An arginine lies at the heart of this binding site, offering a charged tip for hydrogen bonds and a long aliphatic stem for packing. It belongs to the small subunit of exodeoxyribonuclease 7 from Bacillales, our target, and the binder is a nanobody. All structures here are computed, and the direction of every change in binding is a prediction that no measurement has checked.

Target sequence: MDKIELLTDDQINALAFEQAIERLENIVDRLESGNVPLEIAIDLFQEGMKLAKRCHKKLENIELKIETLLEEDGEIIKKPFEYEELHKE

Starting nanobody: EVQLQASGGGLVQAGGSLRLSCAASRSISDFFVMGWYRQAPGKQRELVASIFSGGITDYPDSVKGRFAISRDNAENTVYLQMNSLKPEDTAVYYCNTQDRHLNTFWGQGTQVTVSS

In silico complex, binder last:
């Protein structure tokens, strides 16, 4: 049986937001299938937690960029961002 | 269902360079990550290079600056350029890939021997 290879911390920290989200979704899908032994499921859950922290940090950076744009060019961003649009990412 | 063919190993003097190839039987754009690993006799297999679907690469400190992973989507091939080789780099080198469903596929190894 081929073992699932977990990402290292360095690999996780190297991911862009899109790949981190994709990986997190793939892990969730695999855990929900119920086809994973408990020890492997624990390892996947731990990686998922690390990925979630990575995604959270990237969202904070996006929020900071939005705040900067609103302060620099109020005219360009006169319509408020809707939370739905900002959080879909 | 995915076949990976690693090649390019051989005997090289310390300080030399070698380029490994890993050809895949299907499009490498379908994979989340491809990696190169190595295993010396009596040691655990260790990761030495990663390339992700977005082109991002990563290396452990032991090879950073000396090894470079790259990909050629048209040839469905991933490469490992190894420079400034040391006797400690002597090992069987394997490539692997993991798709977006966490299925992992391994290629057969290619021997790299670095003489002093």
């Amino acid at each position: 049986m081929d073992k699932i290879e977990l990402l290292t911390d360095d690999q996780i920290n190297a991911l862009a937001f899109e790949q981190a989200i994709e990986r997190l979704e793939n892990i969730v899908d695999r855990l929900e299938s119920g086809n994973v032994p408990l020890e492997i499921a624990i390892d996947l859950f731990q990686e998922g937690m690390k990925l979630a922290k990575r995604c959270h940090k990237k969202l904070e950076n996006i929020e900071l960029k939005i705040e900067t744009l609103l302060e620099e060019d109020g005219e360009i961003i006169k319509k408020p961002f809707e939370y739905e649009e900002l959080h879909k990412e | 269902e995915v076949q990976l063919q690693a090649s390019g190993g051989g005997l090289v003097q310390a300080g030399g360079s070698l380029r490994l190839s890993c050809a895949a039987s299907r499009s490498i754009s379908d994979f989340f990550v491809m990696g190169w690993y190595r295993q010396a006799p009596g040691k655990q297999r260790e990761l030495v290079a990663s390339i992700f679907s977005g082109g991002i690469t990563d290396y452990p400190d032991s090879v950073k600056g000396r090894f470079a992973i790259s990909r050629d989507n048209a040839e469905n091939t991933v490469y490992l350029q190894m420079n400034s080789l040391k006797p400690e780099d002597t090992a069987v080198y394997y490539c692997n890939t993991q798709d977006r469903h966490l299925n992992t596929f391994w290629g057969q190894g290619t021997q790299v021997t670095v003489s002093s």

Numbering runs sequentially along each chain, without an antibody numbering scheme. The arginine is the target's Arg23, on a mostly helical surface, and it meets the binder's Phe32 from CDR1 and Gln98 and Leu102 from CDR3. CDR2 lies along target residues Asp10 to Ala16, while CDR3 also reaches the target's N-terminal loop. Each step mutates the reference, meaning the best design so far, and is judged against it.

We begin in CDR2 by mutating serine 50 to glycine. The serine hydrogen-bonds to the target's Gln11. This mutation is computed to be unfavorable, and the starting design remains the reference. The variant cannot be placed reliably on the target, so there are no new contacts to read. Glycine removes the hydroxyl and frees the backbone, and either could account for the loss.

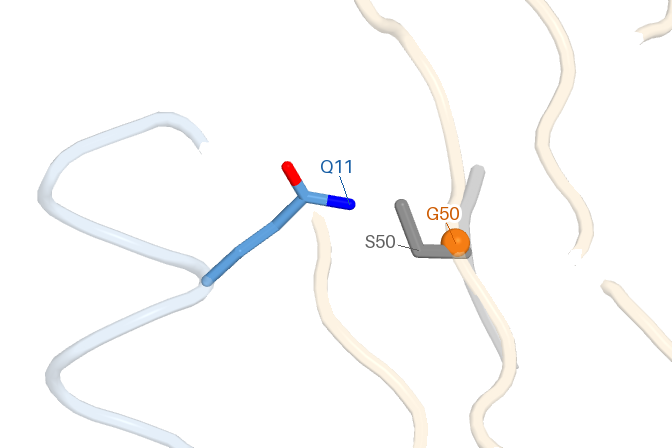
Serine 50 to glycine beside target Gln11, with the old side chain in gray, the new residue in orange and the target in blue. Each close-up shows one of several predicted models, with close polar atoms joined by dashes; the text follows the consensus of the predictions, so the two can differ.

The next step changes phenylalanine 52 to leucine, also in CDR2, where the ring rests against the target's Gln11 and Leu15. The computed effect is unfavorable, and the phenylalanine stays. Leucine keeps Gln11 but no longer reaches Leu15. Elsewhere, the binder's Phe32, Leu47 and Ile56 lose their packing against Glu22, Gln11 and Ala16, respectively. The broad ring probably helps seat this whole face of the nanobody.

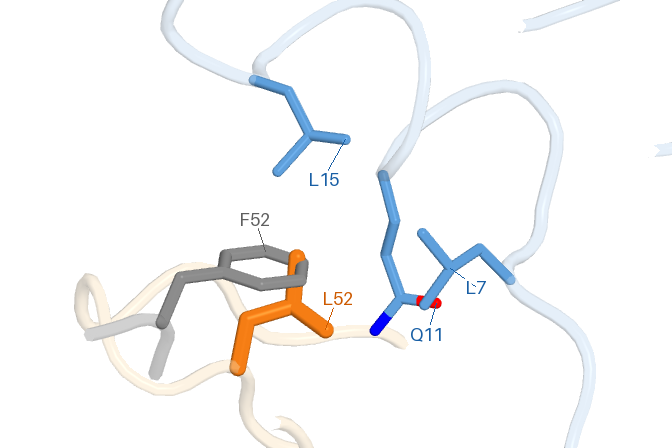
Phenylalanine 52 to leucine, with target Leu7, Gln11 and Leu15.

In CDR3 we now mutate threonine 104 to tyrosine. The threonine lies against Glu5 in the target's N-terminal loop. Tyrosine is computed to be unfavorable and is dropped. No dependable binding arrangement emerges, so we can only infer that a bulky ring is hard to accommodate beside this loop.

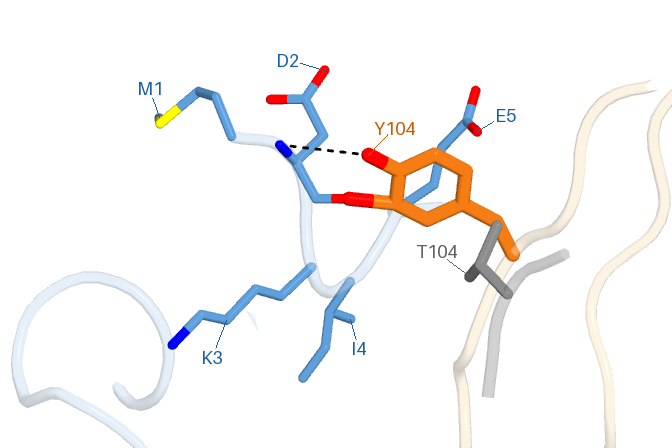
Threonine 104 to tyrosine, with target residues Met1 through Glu5.

Staying in CDR3, take leucine 102 to phenylalanine. The leucine sits in a pocket formed by the target's Ile4, Ile27 and Leu44, together with Arg23 and Arg30. This mutation is computed to be favorable, and the variant becomes the reference. Phenylalanine keeps all those partners and adds Asn26. The binder's Arg100 now packs against Asn26 too, although the backbone hydrogen bonds from Arg100 to Asn26 and from His101 to Arg30 disappear. A flat ring suits a pocket lined with aliphatic groups and arginines, and better filling seems to outweigh the lost bonds.

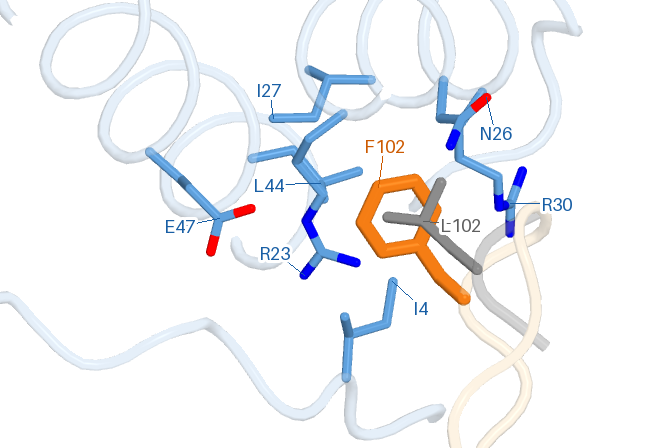
Leucine 102 to phenylalanine among target Ile4, Arg23, Asn26, Ile27, Arg30 and Leu44.

Two mutations now arrive together: phenylalanine 32 to tyrosine and serine 50 to histidine. Phe32 lies across the target's Leu15, Gln19, Glu22 and Arg23, while Ser50 bonds to Gln11. The pair is computed to be strongly unfavorable, and neither is kept. The complex is too uncertain to interpret. Both mutations add bulk at existing contacts, so crowding is plausible, but we cannot say which is responsible.

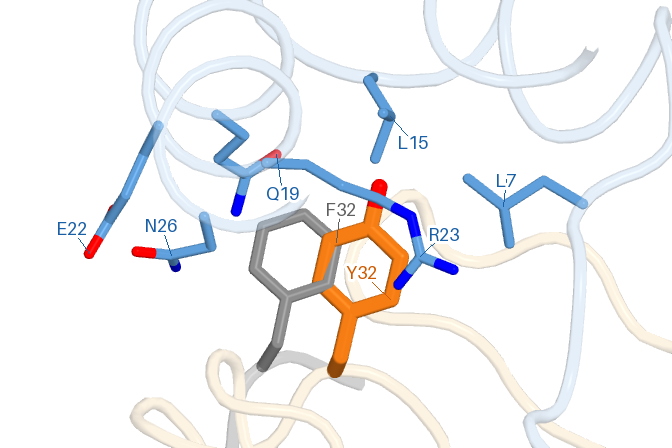
Phenylalanine 32 to tyrosine, with target Leu15, Gln19, Glu22 and Arg23.

Another pair combines isoleucine 56 to methionine with phenylalanine 102 to glycine. In the current reference, Ile56 of CDR2 touches the target's Ala16, and Phe102 occupies the pocket between Arg23 and Arg30. Here the computed result is very unfavorable, leaving the reference unchanged. The variant finds no trustworthy position on the target. Emptying the pocket is the natural suspect, though this step cannot separate it from the effect of the methionine.

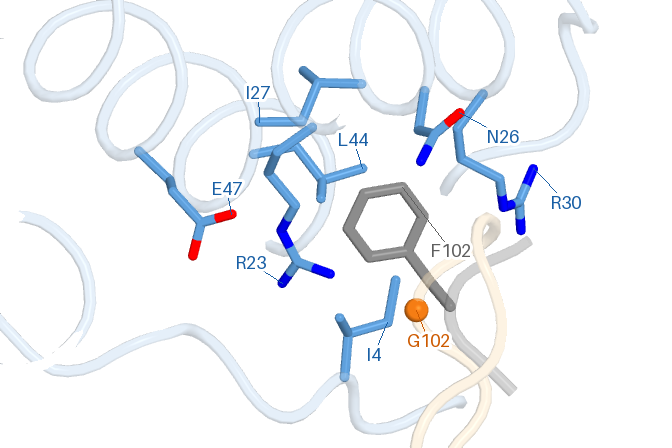
Phenylalanine 102 to glycine, with the variant overlaid on the earlier design's pose near target Ile4, Arg23, Ile27, Arg30 and Leu44.

Now consider phenylalanine 102 to methionine alone, replacing the ring that reaches the target's Ile4, Ile27 and Leu44 with a flexible hydrophobic chain. It is computed to be unfavorable by a wide margin, so Phe102 remains. Methionine holds the other pocket contacts but loses Leu44. New hydrogen bonds, from the binder's His101 backbone to Arg30 and from Thr104 to the Glu5 backbone, do not compensate. One missing partner hardly explains so large a drop, which suggests that shape and rigidity matter as well as hydrophobicity.

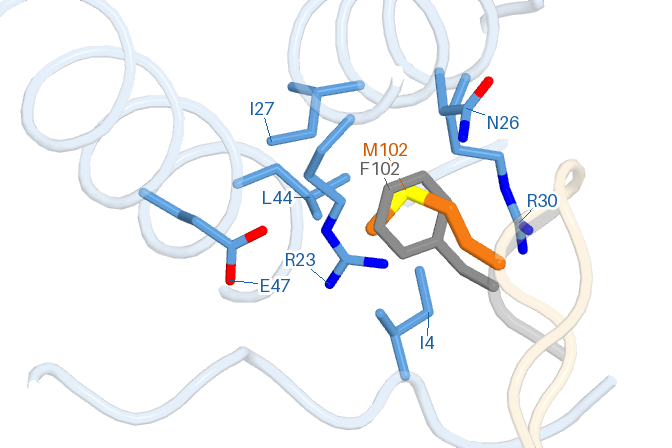
Phenylalanine 102 to methionine, with target Ile4, Arg23, Asn26, Ile27, Arg30 and Leu44.

Back in CDR2, we mutate serine 53 to aspartate. In this reference the serine hydrogen-bonds to the target's Glu22. The change is computed to be about neutral and is not carried forward. Aspartate gives up that bond and only grazes Gln19. Meanwhile the binder's Ser50 gains packing against Gln11, and its Asp58 comes close to the like-charged Asp10. Either these shifts cancel or the serine's bond contributes little.

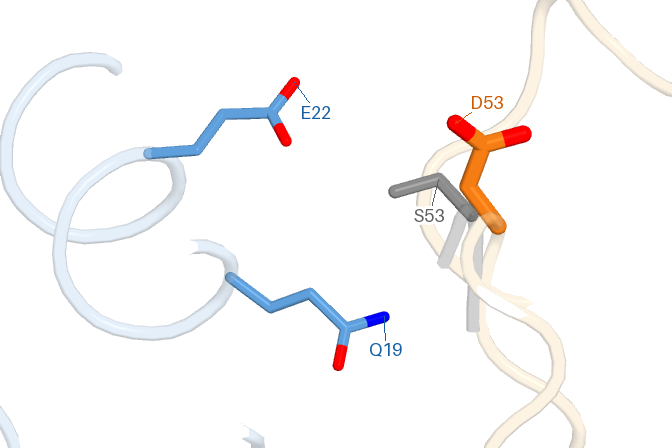
Serine 53 to aspartate, with target Gln19 and Glu22.

Next comes isoleucine 56 to tyrosine, at the contact with the target's Ala16. The outcome is computed to be unfavorable, and we keep the isoleucine. Tyrosine retains Ala16 and extends to Gln19, but the binder's Asp58 again ends up near Asp10. Charge repulsion may contribute, though the same approach accompanied the neutral result just before. Extra contact from a larger side chain does not guarantee stronger predicted binding.

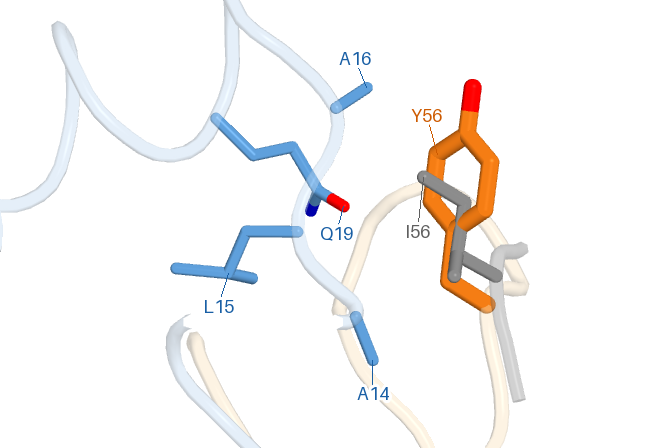
Isoleucine 56 to tyrosine, with target Ala14, Leu15, Ala16 and Gln19.

In CDR3, we change arginine 100 to valine. The arginine packs against the target's Glu22 and Asn26 and forms a salt bridge with Glu22. Valine is computed to be unfavorable, so the reference stands. Short and uncharged, it only brushes those residues. The binder's Thr104 also loses its packing on Glu5, and Asp58 approaches Asp10. The likeliest reading is that this position needs length and positive charge to engage the glutamate.

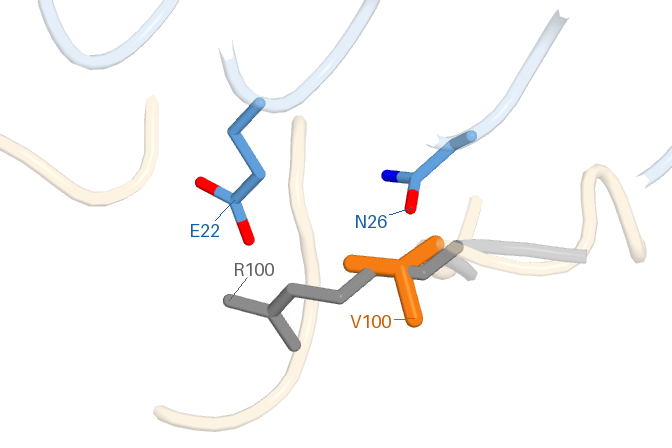
Arginine 100 to valine, with target Glu22 and Asn26.

The following step pairs isoleucine 56 to asparagine with aspartate 58 to serine. These CDR2 residues rest on the target's Ala16 and Ala14, respectively. Together the mutations are computed to be favorable, and both enter the reference. Asn56 hydrogen-bonds to Gln19 and to the backbone of Ala14. Ser58 bonds to the backbone of Asp10 and packs against Gln11. This stretch appears to suit compact, neutral polar groups, and the serine also removes a negative charge near Asp10. Neither mutation is tested alone, so the credit belongs to the pair.

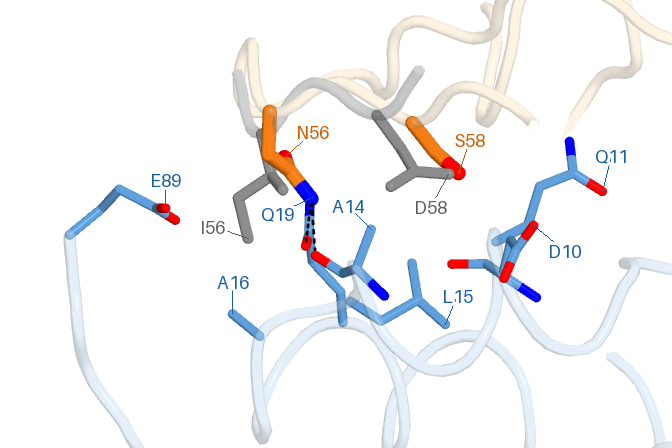
Isoleucine 56 to asparagine and aspartate 58 to serine, with target Asp10, Gln11, Ala14, Ala16 and Gln19.

We return to CDR3 for threonine 104 to aspartate. By now the threonine makes only glancing contact with the target's Glu5. The computed change is favorable, and Asp104 joins the reference. It packs against Glu5 and hydrogen-bonds to its backbone. An acid beside a glutamate may look unpromising, but a carboxylate is a good acceptor for a backbone NH. Given the earlier tyrosine result, the loop seems to prefer a short polar partner.

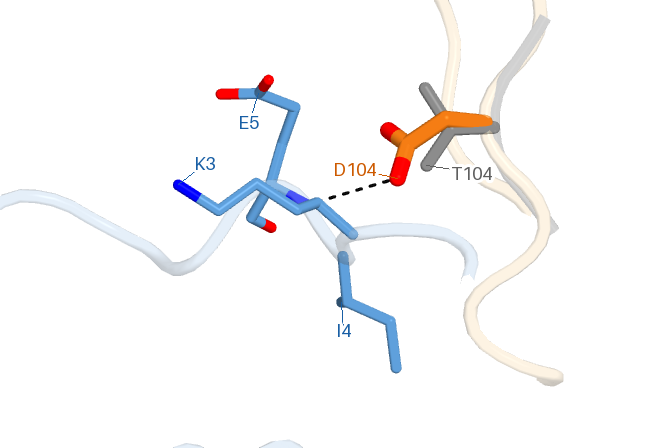
Threonine 104 to aspartate, with target Lys3, Ile4 and Glu5.

Next we mutate phenylalanine 102 to asparagine, in the target pocket that includes Ile4, Ile27 and Leu44. This is computed to be heavily unfavorable and is discarded. The pocket packing vanishes, leaving a backbone hydrogen bond to Arg30. The binder's Phe32 picks up Gln19, and the Arg100 backbone bonds to Asn26 again, without rescuing the design. A small amide probably leaves the hydrophobic surface poorly covered.

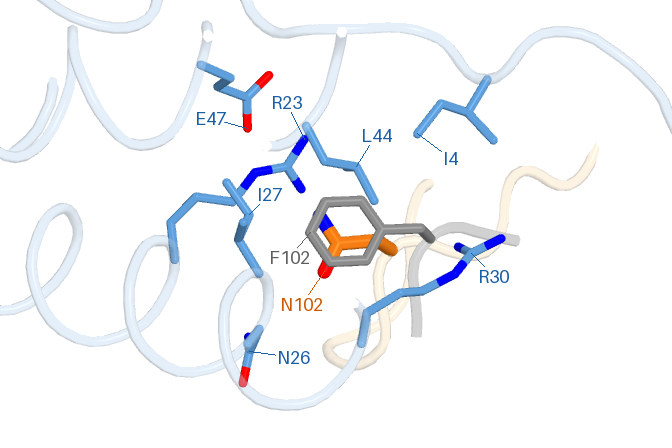
Phenylalanine 102 to asparagine, with target Ile4, Arg23, Asn26, Ile27, Arg30 and Leu44.

Now we combine phenylalanine 52 to tyrosine with phenylalanine 102 to leucine. The first ring touches the target's Gln11 and Leu15, and the second fills the pocket. The combination is computed to be unfavorable, so both phenylalanines stay. Tyr52 adds Ala14 to its partners, while Leu102 keeps only Ile4, Arg23 and Asn26. The binder's Ser58 loses its hold on Asp10 and Gln11, and Ser50 stops packing on Gln11, although Phe32 gains Gln19 and the His101 backbone bonds to Arg30. The shallower pocket contact agrees with the earlier preference for phenylalanine over leucine, but the tyrosine's share is unknown.

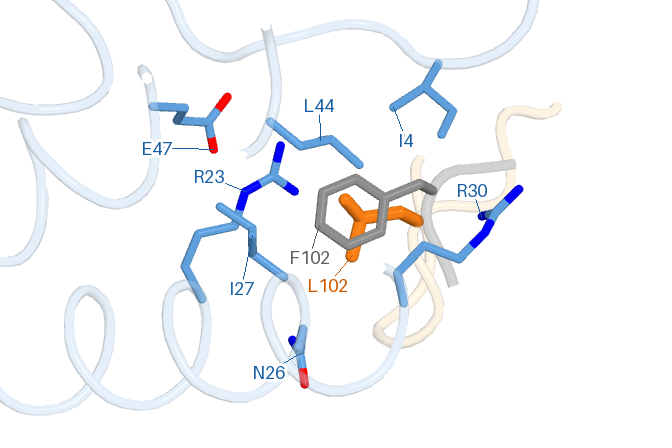
Phenylalanine 102 to leucine, with target Ile4, Arg23, Asn26, Ile27, Arg30 and Leu44.

In CDR1, we change methionine 34 to glutamine. The methionine has no consistent contact with the target. Computed binding is essentially unchanged, and the reference is retained. Glutamine makes no lasting contact either, which probably explains the indifference.

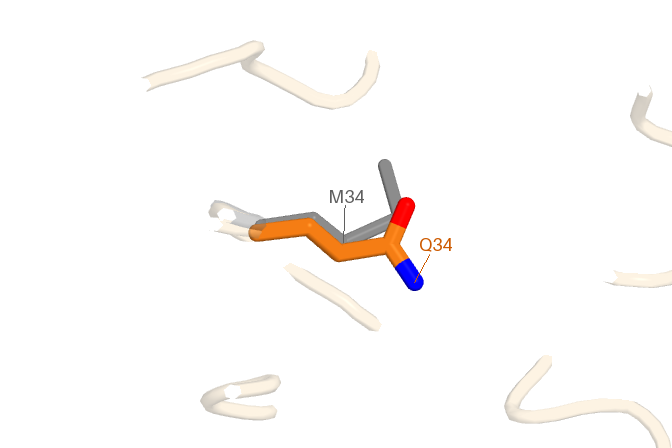
Methionine 34 to glutamine, with no target residue near enough to draw.

In CDR3, we mutate histidine 101 to lysine. The histidine only skims the target's Arg30. The mutation is computed to make little difference, and His101 stays. Lysine likewise just brushes Arg30, so this side chain seems to contribute little despite sitting between two important residues.

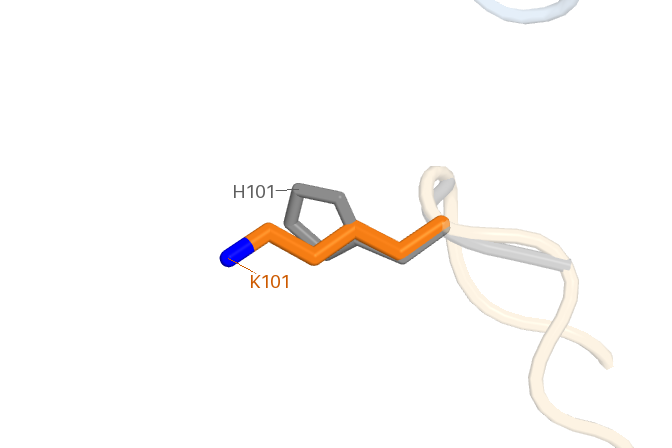
Histidine 101 to lysine, with no target residue close enough to appear.

The best design overall therefore carries leucine 102 to phenylalanine, isoleucine 56 to asparagine, aspartate 58 to serine and threonine 104 to aspartate. It is computed to be far more favorable than the start, and its interface is predicted with confidence.

Final nanobody: EVQLQASGGGLVQAGGSLRLSCAASRSISDFFVMGWYRQAPGKQRELVASIFSGGNTSYPDSVKGRFAISRDNAENTVYLQMNSLKPEDTAVYYCNTQDRHFNDFWGQGTQVTVSS

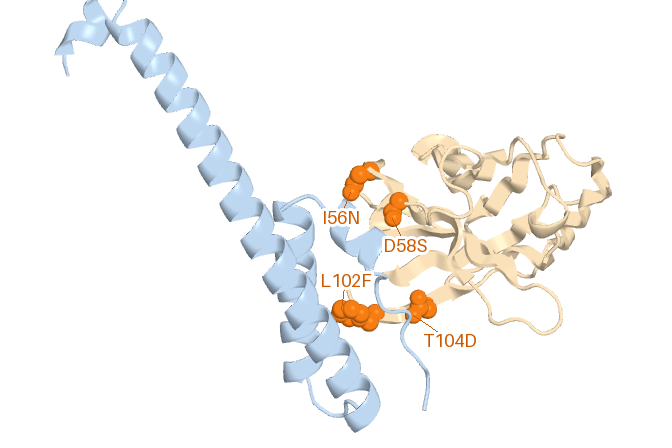
The whole final complex, with the target in pale blue, the binder in pale orange and the side chains that differ from the start as orange spheres.

What does this target want from a binder? Above all, the predictions favor phenylalanine at binder position 102, filling the pocket bounded by Ile4, Arg23, Asn26, Ile27, Arg30 and Leu44. They also favor Phe52 over the target's Gln11 and Leu15, and Arg100 paired with its Glu22. Around these anchors they favor short polar side chains: Ser50 for Gln11, Asn56 and Ser58 together for Gln19 and the backbone of Asp10, Gln11 and Ala14, and Asp104 for the backbone of Glu5. The binder's Phe32 and Gln98, both against Arg23, and its framework residues Leu47 and Trp106, against Gln11 and Glu5, complete the modelled interface, though none is varied alone.

Binder positions 34, 53 and 101 tolerate the one substitution tried at each. The predictions argue against smaller, flexible or polar residues at 102, tyrosine at 56 or 104, and trimming the side chains at 50, 52 or 100. More tentatively, they discourage a negative charge facing the target's Asp10.